A cysteine lies among leucine, valine and tyrosine side chains on the β-strands of the target, a Velvet domain-containing protein from Ascoidea rubescens DSM 1968. The binder modelled against this surface is a nanobody. All structures and binding effects here, however believable, are computed rather than measured.

Target: MNSIKLNNAPFSYNFKIERQSICGRQSSHSTKRNLKGYNLVTLSTNNYHKDVKFLVCVYLLNEHGEHDELYQQYLDGQKLIKFFNSYPFTLNFNFSNLGIRKTGRWKLGYTLVVISPRDTENALIHITSNVIEVFSSKSYQYYL

Starting nanobody: EVQLVESGGGLVQAGGSLRLSCVASGIDVSIDFMAWYRQPPGNERDWVATIFFYFLVPADSVKGRFTVSRDNAKNTLYLQMNSLEPEDTATYYCWDFTKNIWGQGTLVTVSS

Predicted structure:
Amino acid sequence: MNSIKLNNAPFSYNFKIERQSICGRQSSHSTKRNLKGYNLVTLSTNNYHKDVKFLVCVYLLNEHGEHDELYQQYLDGQKLIKFFNSYPFTLNFNFSNLGIRKTGRWKLGYTLVVISPRDTENALIHITSNVIEVFSSKSYQYYL
Amino acid sequence: EVQLVESGGGLVQAGGSLRLSCVASGIDVSIDFMAWYRQPPGNERDWVATIFFYFLVPADSVKGRFTVSRDNAKNTLYLQMNSLEPEDTATYYCWDFTKNIWGQGTLVTVSS
Repeated sequence: MNSIKLNNAPFSYNFKIERQSICGRQSSHSTKRNLKGYNLVTLSTNNYHKDVKFLVCVYLLNEHGEHDELYQQYLDGQKLIKFFNSYPFTLNFNFSNLGIRKTGRWKLGYTLVVISPRDTENALIHITSNVIEVFSSKSYQYYL
Repeated sequence: EVQLVESGGGLVQAGGSLRLSCVASGIDVSIDFMAWYRQPPGNERDWVATIFFYFLVPADSVKGRFTVSRDNAKNTLYLQMNSLEPEDTATYYCWDFTKNIWGQGTLVTVSS
């Protein structure tokens, strides 16, 4: 009689950028200017437990992928998406209305946080976009 | 050595407030993804809130009553608990997502 081998494979989280902006016009407090295009990340996972929560955040990095506390004030828009109560096979995290209030070359950092009552299922996954170039309003008229 | 040490628990009357501290060593509180969890007596651990950078994501059960903050100079994470209810009675733990470590916990008892 063959024994039944239980699946001991760890939970997997395939977290990736499907679409990203490559440029934009500098945003301001008085005039919101979204980055060109849209920013979509996706999660595919084999963890279907109903009490597991998925949190995805986006934050600003310099062109070298480095975080600084001061950058947080430059990123506008929806920066946090939560899936606390659903189990589709692929989760879409569409970060709409993102704008950057500082000119220069930037990257977006995304972090998936997996939150579970069972700590063996907790996870943290970081991914980083390619460079996004943000122009002043004057410079932008010559871009494209 | 990586270590998290919680403190500030105690006995408090319903409607009262407490501030818990989580002092960290071997990690950088300013950039790490950290959380507060709690374990009510006889129950499983339950997520309370997650903090990273300036983002705070509370569980629905504590939204509006609990806030998380930090003091980067002291490498310390705080949980401010207001409008406490008997159902908030638990051992409170801080947790670091990067190092996958817990503190030893601090007990909060809310009397009716």

Numbering runs sequentially along each chain, not by an antibody scheme. Initially, the binder's F33 in CDR1 and F97 in CDR3 both cover target V113 and L124, while its CDR2 spans the cysteine, C57, and nearby residues. Each step mutates the incumbent, the best design so far.

The first step, F33T/F52S/F53G/F97A, scores far below the starting design. It strips aromatic rings from all three CDRs, including those over target V113, L124, C57 and Y59, and no reliable complex emerges. Lost nonpolar packing is the likely cause, though no single mutation can be blamed.

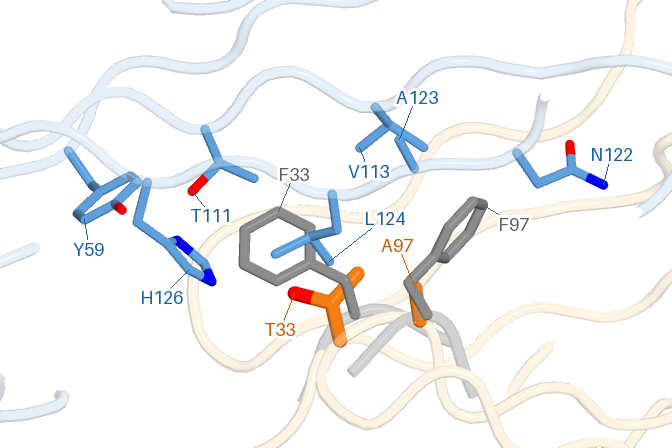
F33T and F97A near target V113, L124 and H126, with old side chains gray, new ones orange and target residues blue. In every panel, a dashed line is a polar contact in that particular model; the text goes by what most predictions agree on, which may be fewer bonds.

With F55R in CDR2, predicted affinity decreases. The phenylalanine lies against target K79. Arginine keeps that contact but brings its positive charge close to the lysine's, which suggests repulsion. The nanobody also shifts, bringing its N100 against target L6.

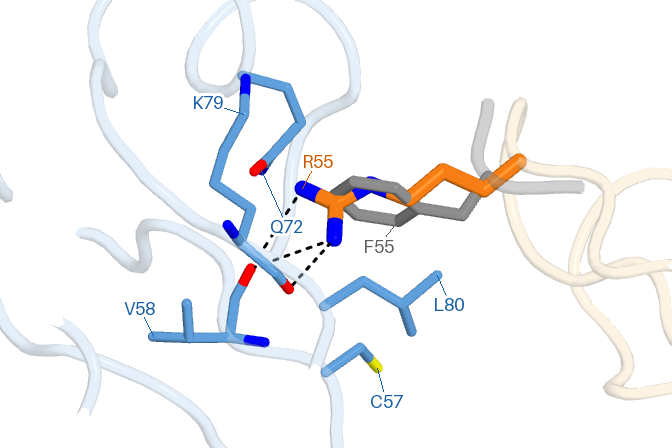
F55R beside target Q72, K79 and L80.

The opposite charge, F55D, is also expected to give a weaker binder than the incumbent. Aspartate forms no salt bridge to target K79, nor any lasting contact. A nearby lysine does not guarantee an ion pair, and an unpaired charge may be costly beside an interface.

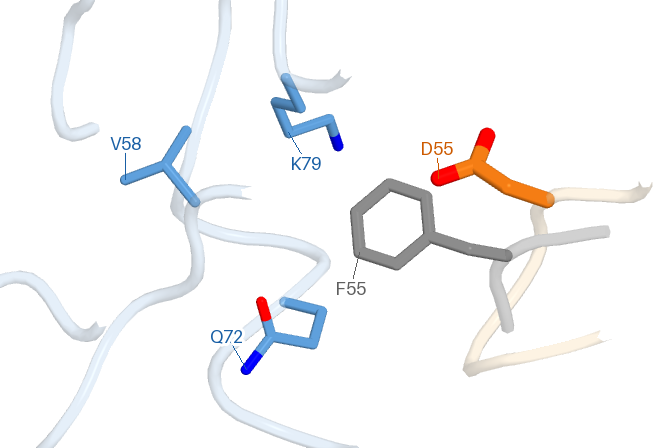
F55D with target V58, Q72 and K79.

F53Y leaves predicted affinity essentially unchanged. Either ring at this CDR2 position rests on target Y59 and H67, so the hydroxyl appears to add little, even though binder Y54 now reaches target K79. F53 stays.

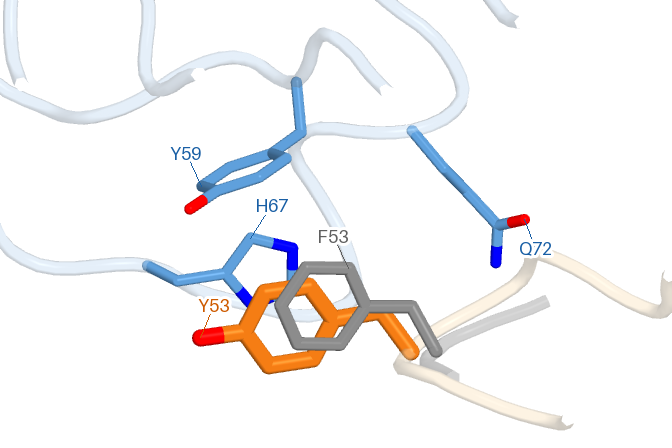
F53Y next to target Y59, H67 and Q72.

T98G, in CDR3, scores level with the incumbent and is not adopted. Threonine and glycine alike only graze target L124, so there is probably little interaction to lose.

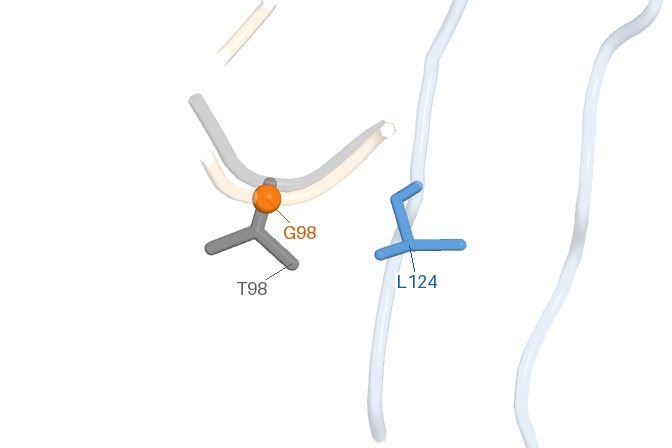
T98G and target L124.

For F33Q/F52Y/Y54Q/W95E, predicted affinity decreases sharply. Polar or charged side chains replace the rings of binder F33 over target V113 and L124, Y54 against target Q72, and W95 against target N122. The variant cannot be placed with confidence, plausibly because so much packing surface disappears at once.

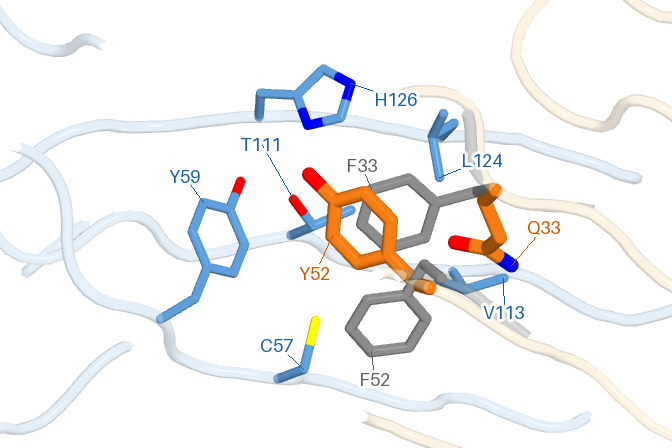
F33Q and F52Y, overlaid on the earlier design's pose, near target C57, V113 and L124.

F55G makes no appreciable difference to predicted affinity, and the starting design remains the incumbent. Glycine gives up the contact with target K79 at no evident cost. The penalties for arginine and aspartate therefore seem to come from introducing a charged group more than from removing the ring.

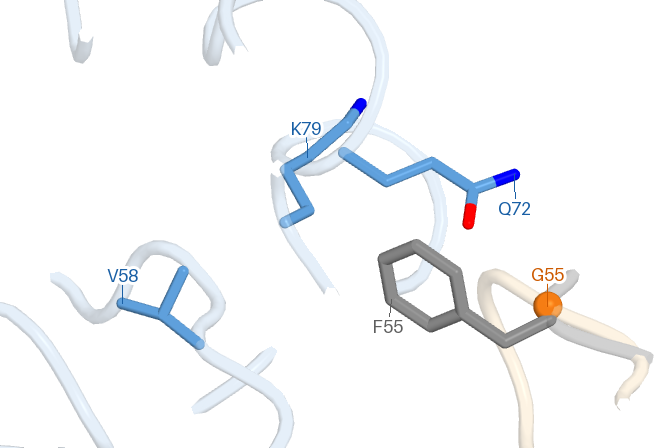
F55G in the vicinity of target V58, Q72 and K79.

F52N scores about the same as the incumbent and is set aside. The CDR2 phenylalanine touches target C57, whereas asparagine finds no consistent partner. In this background, that contact looks dispensable.

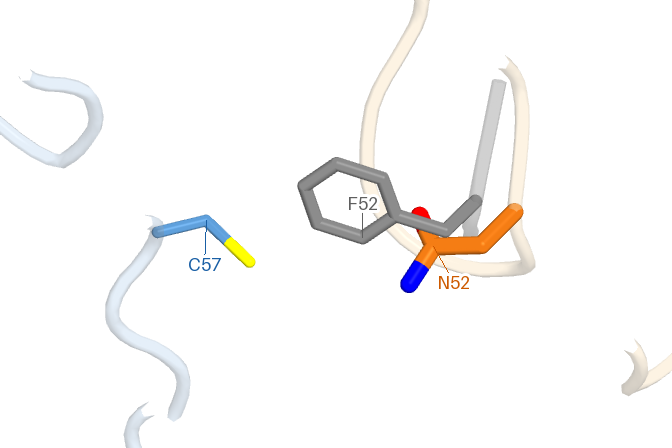
F52N alongside target C57.

With M34L in CDR1, predicted affinity increases, giving a new incumbent. Neither side chain makes sustained contact with the target, but binder F55 gains packing against target L80, and binder F97 against target I115. The effect is presumably indirect, with leucine altering how the loops sit on the nanobody's core.

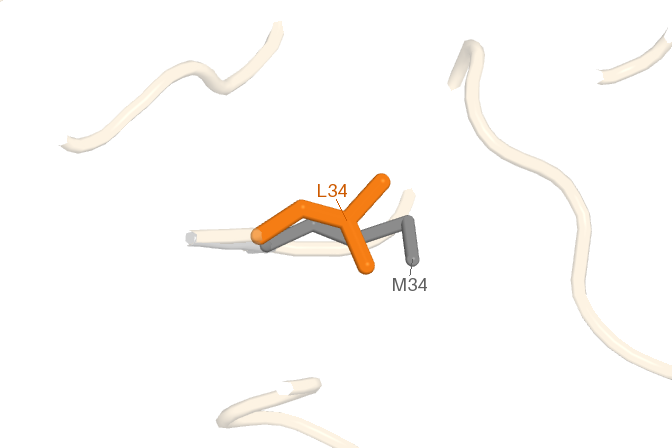
M34L, with no target residue near enough to draw.

F97S, made on this M34L incumbent, is expected to be a much weaker binder. The CDR3 ring covers target V113, I115, N122 and L124; with serine, no trustworthy binding pose is found. This single mutation isolates the importance of F97, probably because a small polar group cannot bury that largely aliphatic patch.

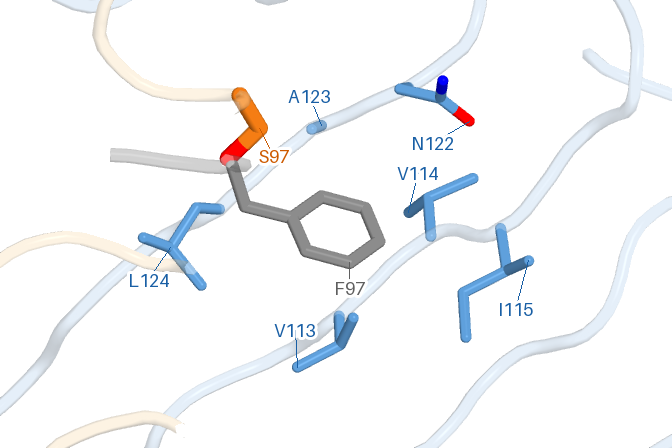
F97S facing target V113, I115, N122 and L124.

F52W/F53S/F55W/T98M scores far below the incumbent. Binder W52 takes over target Y59 and H67 as S53 loses its packing there, W55 lies on target C57, V58 and K79, and M98 only brushes target L124. Although binder R45 gains a salt bridge to target D119, Y37 loses a hydrogen bond to the target's S116 backbone, and F97 parts from target I115 and N122. The remodelled CDR2 may unsettle the rest of the interface, but the individual effects cannot be separated.

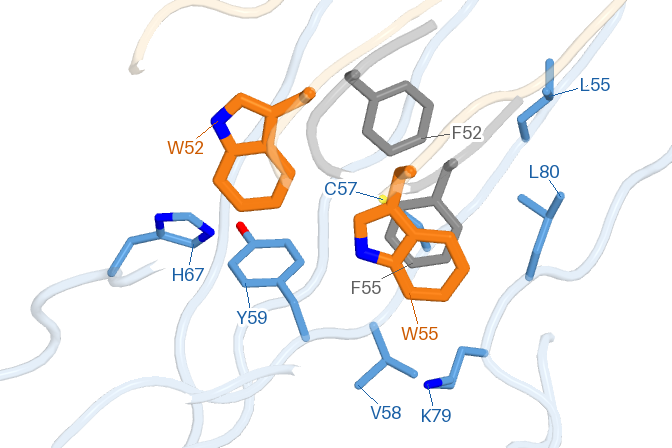
F55W and F52W among target C57, Y59, H67 and K79.

F33V scores above the incumbent and is carried forward with M34L. Valine retains target V113 and L124 while giving up T111 and H126. Binder F52 now reaches target Y59 and T111, and framework E44 forms a salt bridge with target R118. A smaller hydrophobe seems to preserve the useful packing while making room for a neighbouring ring.

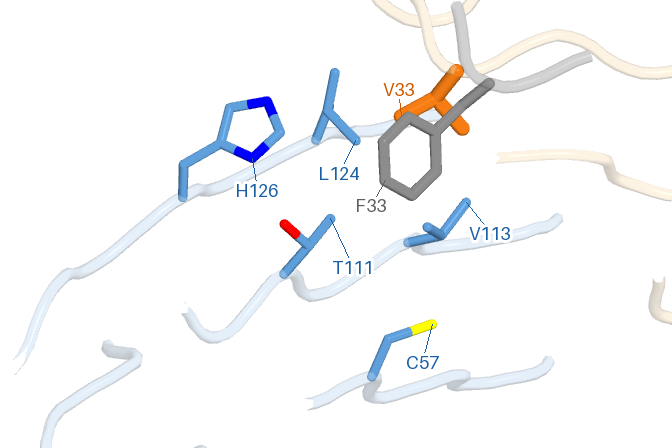
F33V opposite target T111, V113, L124 and H126.

Predicted affinity decreases with V33D. Aspartate still touches target L124 and hydrogen-bonds to H126, but loses V113. The nanobody moves, and its framework W47 comes away from target K53 and F84. The new hydrogen bond apparently does not repay the cost of putting a carboxylate against nonpolar side chains.

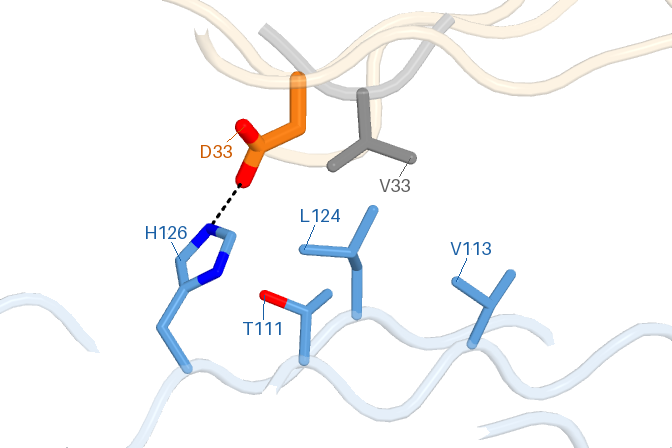
V33D with target T111, V113, L124 and H126.

F52E is expected to be a far weaker binder than the incumbent. The ring's packing on target Y59, T111 and H126 gives way to contacts with C57 and T111, including a hydrogen bond to the threonine, and binder V33 loses target V113. The contrast with the harmless F52N has two possible explanations: a charge is harder to bury than an amide, and F52 may matter more once position 33 is small.

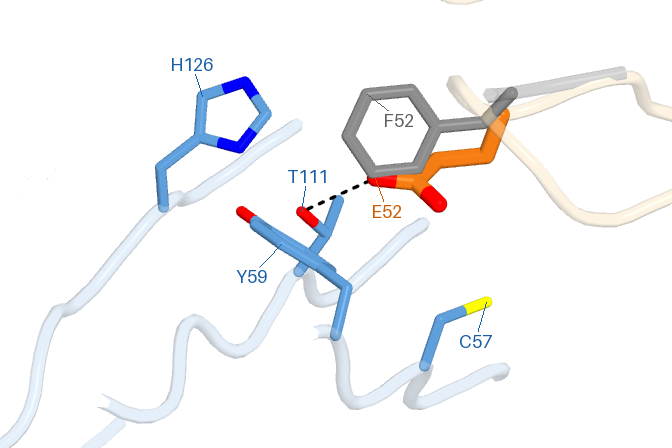
F52E near target C57, Y59, T111 and H126.

With T50L/L56I/T98D/N100R, predicted affinity increases, and all four mutations are kept. In CDR2, position 50 trades target L55 for V113, while position 56 stays out of regular contact; binder V57 also leaves target L55. In CDR3, D98 packs against target L124, which threonine only skimmed. R100 hydrogen-bonds to the target backbone at D119 and N122, where asparagine had no stable partner. Added cover on V113 and arginine's long reach could each help, but neither is tested alone.

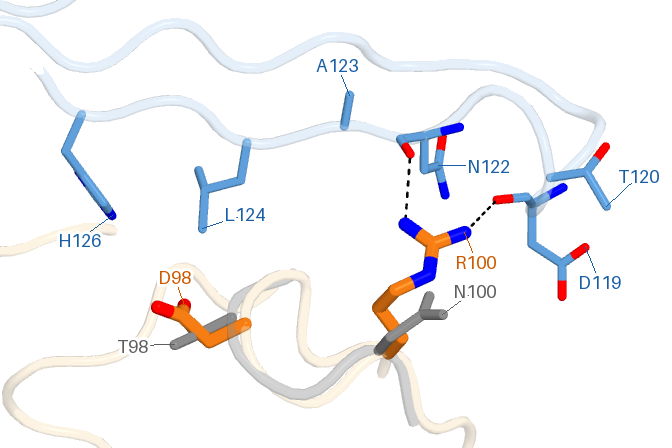
N100R and T98D beside target D119, N122 and L124.

The best design overall is thus F33V/M34L/T50L/L56I/T98D/N100R, which scores far above the start and has a confidently predicted interface.

Final nanobody: EVQLVESGGGLVQAGGSLRLSCVASGIDVSIDVLAWYRQPPGNERDWVALIFFYFIVPADSVKGRFTVSRDNAKNTLYLQMNSLEPEDTATYYCWDFDKRIWGQGTLVTVSS

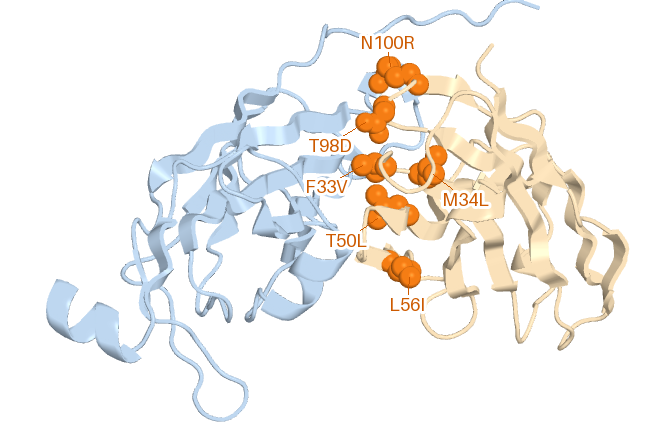
The whole final complex, with the target pale blue, the binder pale orange and side chains changed from the start as orange spheres.

Against this target, the predictions favor nonpolar cover over V113 and L124, supplied by the binder's aromatic F97 and a compact valine at 33, with L50 joining them in the best design. They also favor leucine at 34, behind the interface. Beside this centre, binder F52 covers target Y59, T111 and H126, and either phenylalanine or tyrosine at 53 suits target Y59 and H67. The target's stretch from S116 to N122 takes hydrogen bonds from binder Y37, R100 and W102, although their separate contributions are untested.

Binder positions 55 and 98 each tolerate glycine. The changes to avoid are acidic residues at 33 or 52, arginine or aspartate at 55, a small polar residue at 97, and the replacement of several interface rings at once.